The target was a DUF2299 domain-containing protein from Thermococcus.

Target sequence: MAGTHETIEVIKGIIHILEQAKMPSGIHIENSRDVTVEGNILINCGIEVKNSEKVEVFANRVDDKTRGEVIELLYDLIALLKYQPRDRSKIKEVLSKIKQIAEPVYYALISVSTLKDIMGL

Starting nanobody, numbered sequentially along the chain: QVKLEESGGGLVQAGGSLRLSCAASERSSIIILMAWFRQAPGAEREFVAVIGYSGRITYYADSVKGRFTISRDNAKVTVYLQMNNLKREDTAVYFCAVHTVENDSEDPNKFDYWGQGTQVTVSS

Backbone model:
């Protein structure tokens, strides 16, 4: 199973990033004036404003529940990759759920050839 | 590093039910797979059921499908096996096994840690 270990290490790396990024800046505003930040959904990140004036922040939402759900899905993905015989349809299902709720994480995952091939990409 | 304690085995009449439990005492490692295996006298150990981290992913041996249900409680770090409509052929020592995220073996059948086993005996 060449590449399975490497794929799992990528997934572990993503989990580590998500665990460390409890509230990093998803939007960073510094040395600015007259900035409006509105209607964003921030997953595992926040809004940081430094040395700025007239910054308006409206109707943004931070969703820490989604971060937890993505981490659970990533652990499920590791389990599916370790289990034999490999259930390709279940792997696709988990990847699709990740795409739905954390699209940047999905694109990081499918950069790995094993998962890209499973998804038919 | 992970200690597994099985319980719930015993003697039961055919058609009856038992619920097995297996608690892991180590909580610093993420357990990504929890499984049950069984071994009848004179036979090789065989797979029964496995469950993934979230509980959403389960697989069963054909011989127990529809009769046995695996589940887990991540707060208690415990895996369960509900065994219904038991048959004499289900008589065996039942072992729990776990696969931690730190396990880098490429052997899909090699679980990191195993329990000591609990006897299930199904009588007429």
């Amino acid at each position: 199973m060449a590449g399975t270990h490497e794929t799992i290490e990528v997934i572990k790396g993503i989990i580590h990033i998500l665990e460390q990024a409890k509230m990093p800046s998803g939007i960073h505003i510094e040395n600015s004036r007259d900035v409006t930040v509105e209607g964003n959904i921030l997953i595992n990140c926040g809004i940081e404003v430094k040395n700025s004036e007239k910054v308006e922040v409206f109707a943004n939402r931070v969703d820490d529940k989604t971060r937890g759900e993505v981490i659970e899905l990533l652990y499920d993905l590791i389990a599916l990759l370790k289990y034999q015989p490999r259930d390709r349809s279940k792997i696709k299902e988990v990847l699709s759920k990740i795409k739905q709720i954390a699209e940047p994480v999905y694109y990081a995952l499918i950069s790995v050839s094993t998962l890209k091939d499973i998804m038919g990409l | 590093q992970v200690k597994l304690e099985e319980s719930g085995g015993g003697l039961v009449q055919a058609g009856g039910s038992l619920r097995l439990s297996c608690a892991a005492s180590e909580r610093s490692s993420i357990i990504i797979l929890m499984a049950w295996f069984r071994q009848a006298p004179g036979a090789e150990r065989e797979f029964v059921a496995v469950i993934g981290y979230s509980g959403r992913i389960t697989y069963y041996a054909d011989s127990v499908k529809g009769r046995f249900t695996i589940s887990r409680d991540n707060a208690k770090v415990t895996v369960y096996l509900q065994m219904n409509n038991l048959k004499r052929e289900d008589t065996a020592v039942y072992f729990c096994a776990v696969h931690t995220v730190e396990n880098d073996s490429e052997d899909p059948n090699k679980f990191d840690y195993w329990g000591q086993g609990t006897q299930v005996t199904v009588s007429s």

Every structure and every verdict on binding here came from prediction, with nothing measured.

The first mutant, L33M+Y59G, was computed to be unfavorable. In the starting nanobody, L33 in CDR1 rested on the target's A79, while Y59 in CDR2 lay against target Y83 and D87 and hydrogen-bonded to the aspartate. The mutant could not be placed reliably. Removing the tyrosine side chain seemed the likelier cause, though the replacements were not separated.

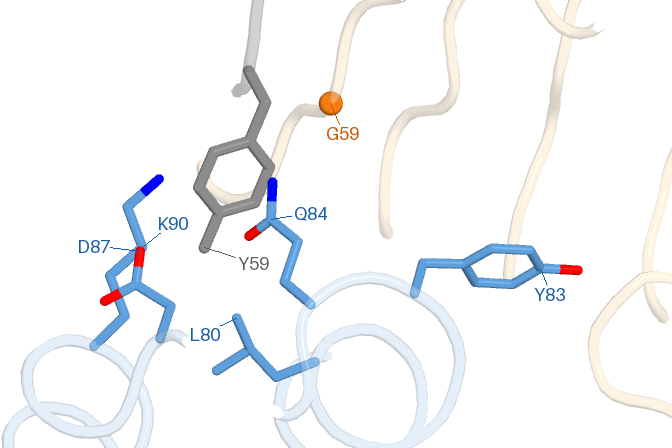
Y59G near target Y83 and D87, with the old side chain in gray, the new in orange and target residues in blue. In every panel, a dashed line is a polar contact in that particular model; a bond that most other predictions lack is treated as absent in the text.

With D104I in CDR3, computed binding stayed about level. The aspartate had only grazed target H5, and isoleucine settled against it, but the backbone hydrogen bond between binder V101 and target K12 disappeared. Gain and loss may have cancelled, and the starting design remained the incumbent.

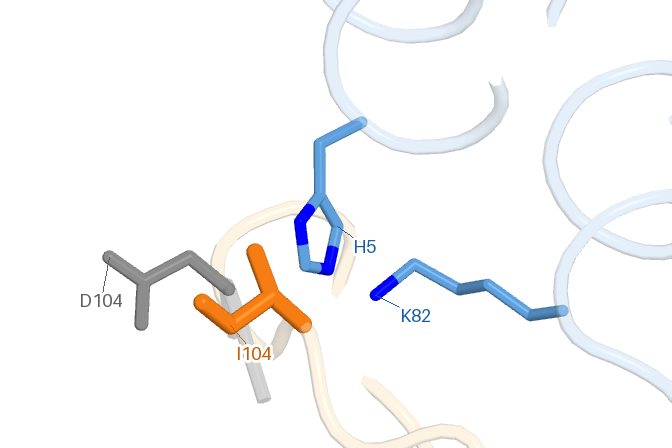
D104I beside the target's H5 and K82.

L33R+N103M sent computed binding sharply down. Binder L33 had covered target A79, and N103 in CDR3 had made a backbone hydrogen bond with target K82. No trustworthy pose emerged for the mutant. Burying a long, charged arginine against an alanine would plausibly be costly, although the methionine may have contributed.

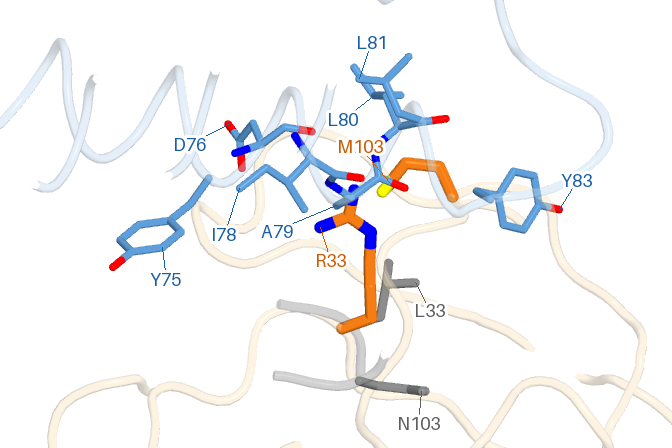
L33R+N103M overlaid on the incumbent's pose, near target Y75, A79 and Y83.

The CDR2 pair V50T+I57R was computed to be strongly unfavorable. Binder V50 had touched target Y83, and I57 had nestled among target D76, L80 and K90. Both replacements put polar groups into nonpolar contacts, and the arginine might also have been repelled by that lysine, but the modelled complex was too uncertain to show this.

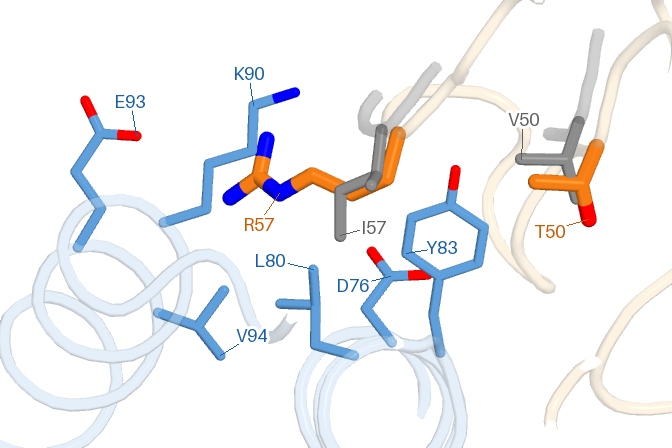
V50T+I57R with target D76, L80, Y83 and K90.

P108K, in CDR3, made little difference to computed binding. Lysine leaned on target Q84 as proline had, while binder I32 and V101 lost their packing against target I78 and K12, respectively. The proline ring appeared dispensable, but lysine offered no advantage and was not kept.

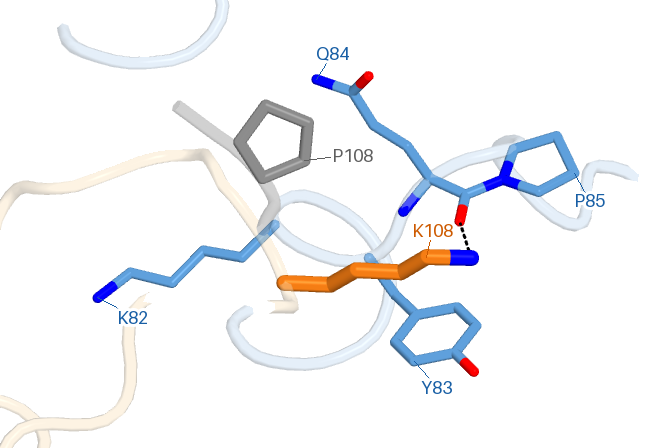
P108K alongside target K82, Y83, Q84 and P85.

Computed binding went down with Y59Q. Glutamine can form hydrogen bonds, yet it held neither of the tyrosine's target partners, Y83 and D87, and found no stable substitute. Binder V50 also came away from target Y83, and binder I32 from target I78 and K82, suggesting that the tyrosine helped seat the wider binding surface.

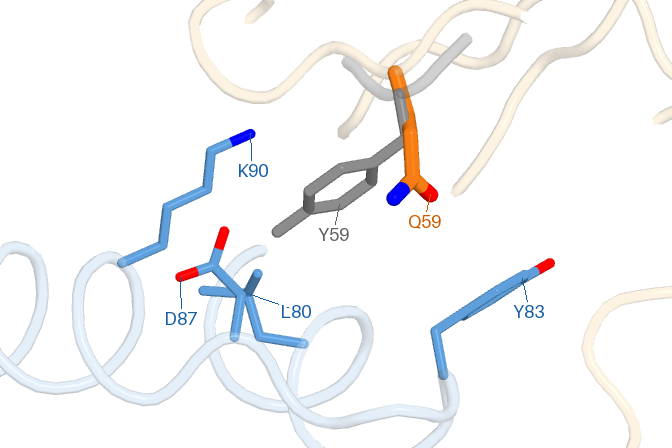
Y59Q near target L80, Y83, D87 and K90.

N103S+D107N, both in CDR3, was computed to be favorable and became the incumbent. Serine preserved the backbone hydrogen bond with target K82, and position 107 had no persistent target contact before or after. The gains lay elsewhere: binder R56 formed a salt bridge with target E69, and binder P108 and N109 reached target K82 and Y83, respectively. The loop may have settled differently, but neither replacement could be credited alone.

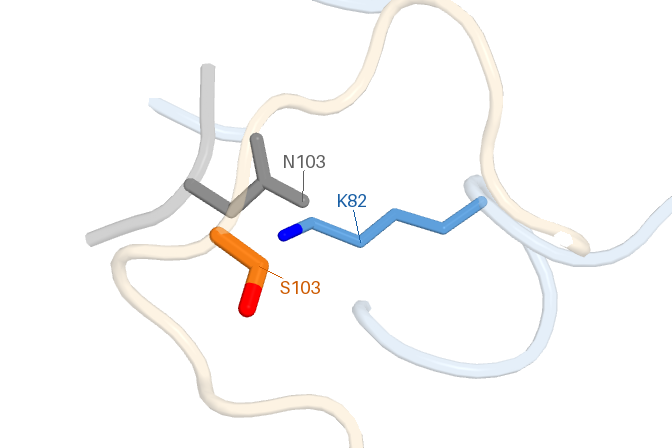
N103S next to the target's K82.

On that background, Y59F drove computed binding far down. Phenylalanine lacks only the hydroxyl, but along with the hydrogen bond to target D87 it lost the packing on that residue and Y83, and lay against target K90 instead. Taken with the glutamine result, this suggested that the site needed both the ring and the hydroxyl that anchored it.

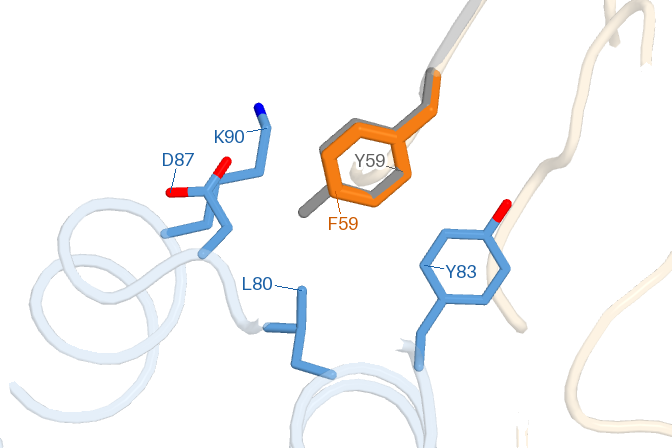
Y59F among target L80, Y83, D87 and K90.

For I32N+R56L, the computed effect was heavily unfavorable. In the incumbent, I32 in CDR1 contacted target Y75, A79 and K82, while R56 in CDR2 paired with target E69 and touched target L73. The mutant had no dependable pose. Making a hydrophobic contact polar, removing a salt bridge, or both could have been responsible.

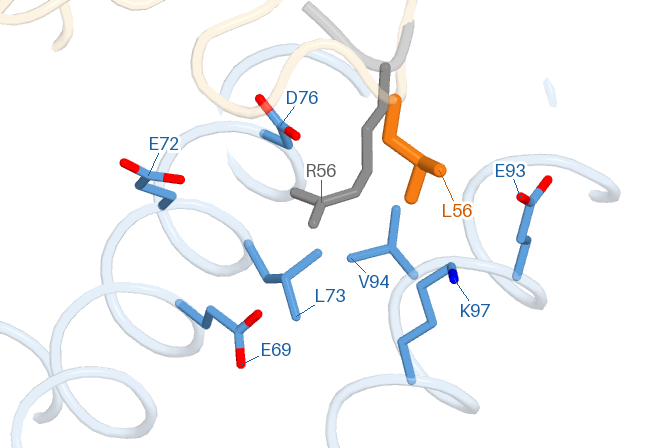
R56L with target E69, L73, D76 and K97.

Y53H+N109H lowered computed binding. At CDR2 position 53, histidine still met target Y75 but gave up the tyrosine's packing on target E72 and its backbone hydrogen bond with target D76. In CDR3, H109 stayed against target Q84 but lost the hydrogen bond to its backbone and the contact with neighboring Y83. Binder V101 also left target I78. A new salt bridge from binder R56 to target D76 and a hydrogen bond from binder S105 to target H5 apparently did not compensate.

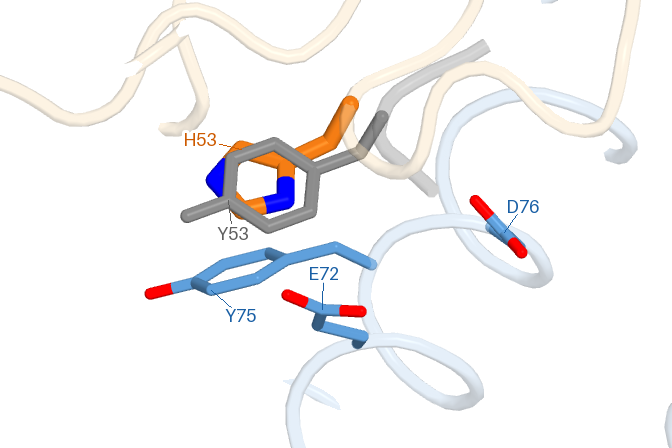
Y53H beside target E72, Y75 and D76.

With I30V+P108G, computed binding went up by a large margin, and both replacements were carried forward. Valine in CDR1 sat on target Y75 just as isoleucine had. Glycine exchanged the proline's packing along target K82, Y83 and Q84 for a main-chain-to-main-chain hydrogen bond with K82, and binder S105 gained a backbone hydrogen bond with the same lysine. Glycine has the amide hydrogen that proline lacks and more conformational freedom than the lysine tried earlier, which may have let CDR3 fit more closely. A contribution from V30 could not be excluded.

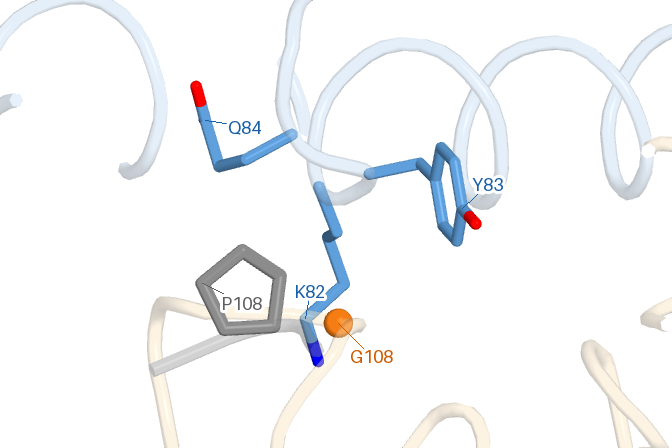
P108G alongside target K82, Y83 and Q84.

I57K+G108A was computed to be very unfavorable. It altered both the isoleucine lodged among target D76, L80 and K90 and the glycine bonded to the backbone of target K82, and left no convincing pose. A positive charge at binder position 57 was again suspect, though alanine's methyl group might also have disturbed CDR3.

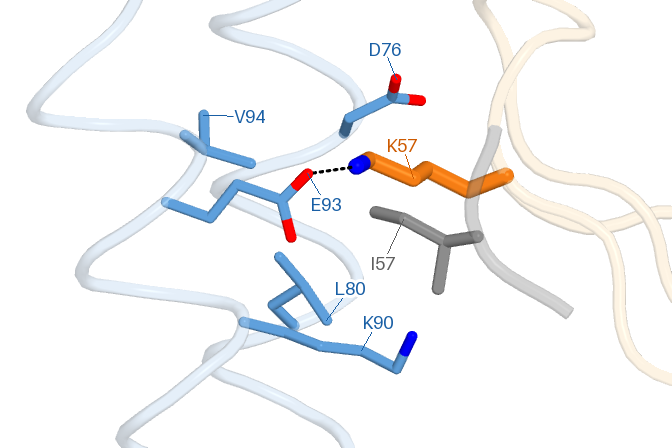
I57K near target D76, L80, K90 and V94.

Computed binding fell steeply with V50P+I57L. Leucine retained the isoleucine's target partners, D76, L80 and K90, whereas proline lost the valine's contact with target Y83. Binder L33 also parted from target A79, and binder Y59 lost its packing and hydrogen bond with target D87. Proline may have distorted the strand leading into CDR2, but the differently branched leucine could have shared the blame.

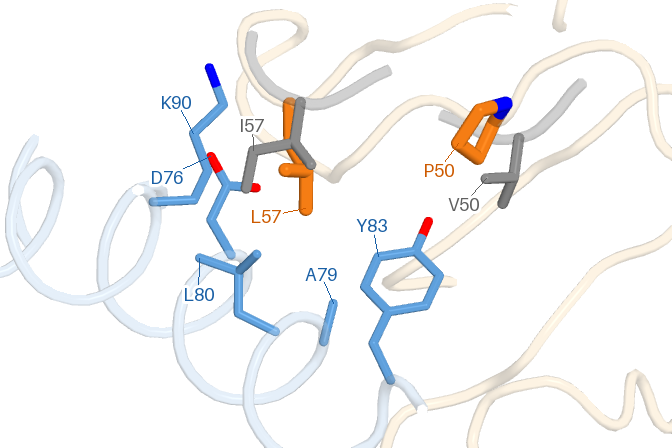
V50P+I57L with target A79, L80, Y83 and K90.

The single CDR2 replacement G52L was computed to be favorable and gave a new incumbent. Glycine had merely brushed target D76, while leucine reached across to target A79 and L80. It most likely filled spare room over a hydrophobic stretch of helix.

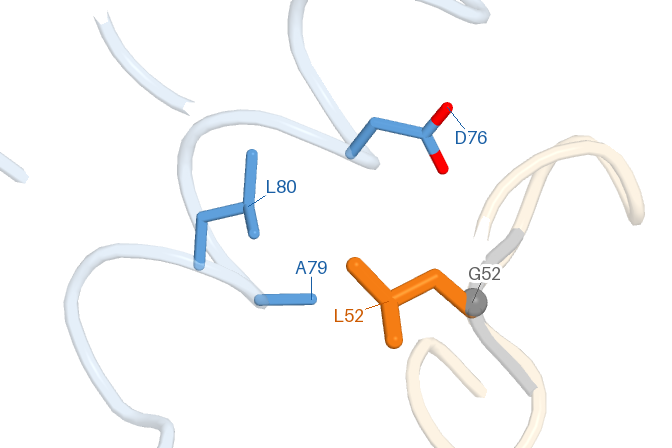
G52L beside target D76, A79 and L80.

Y59M+E106Y brought computed binding down. Methionine touched target Y83 and K90 but lost the tyrosine's hold on target D87. In CDR3, E106 had rested on target H5 and hydrogen-bonded to its backbone; tyrosine also packed and bonded there, and extended to target I8 and K82. Binder L52 gained contact with target D76, while binder I57 slipped off target L80. Given the other results at position 59, losing that tyrosine probably outweighed any benefit in CDR3.

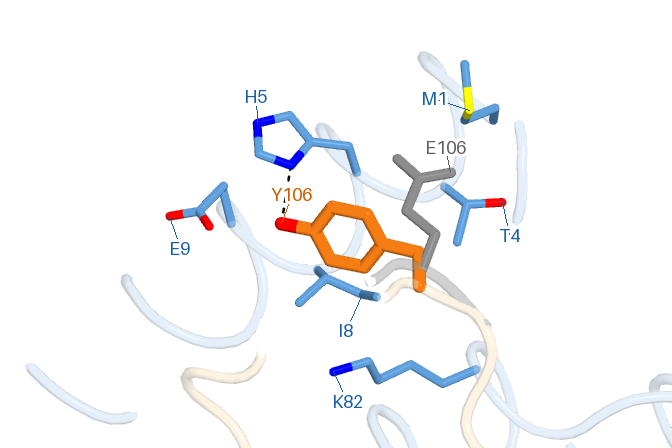
E106Y near target H5, I8 and K82.

The best design was therefore I30V+G52L+N103S+D107N+P108G, which had a confidently modelled interface and computed binding far above that of the starting nanobody.

Its sequence: QVKLEESGGGLVQAGGSLRLSCAASERSSVIILMAWFRQAPGAEREFVAVILYSGRITYYADSVKGRFTISRDNAKVTVYLQMNNLKREDTAVYFCAVHTVESDSENGNKFDYWGQGTQVTVSS

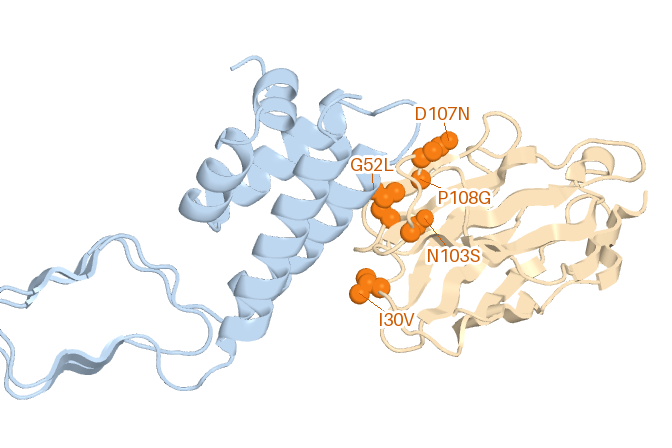
The whole final complex, with the target pale blue, the binder pale orange and side chains that differ from the start as orange spheres.

Overall, the predictions favored a binder that covered the target's helical surface from Y75 to L80, and the adjoining Y83, with aliphatic side chains: V30, I32 and L33 from CDR1, V50, L52 and I57 from CDR2, and V101 from CDR3. Polar anchors surrounded this patch. The best supported was binder Y59, with its ring on target Y83 and its hydrogen bond to target D87. Binder Y53 lay over target E72 and Y75 and joined binder S54 in bonding to target D76.

In CDR3, the predictions favored small residues, S103, S105 and G108, making backbone hydrogen bonds with target K82. Alongside them, binder N109 bonded to the backbone of target Q84, and binder E102 formed a salt bridge with target K12. Extra bulk near target H5 brought no evident gain. The clearest thing to avoid was replacing binder Y59. On the weaker evidence of paired replacements, the predictions also disfavored positive charge at binder positions 33 and 57, polar side chains at 32 and 50, and proline at 50.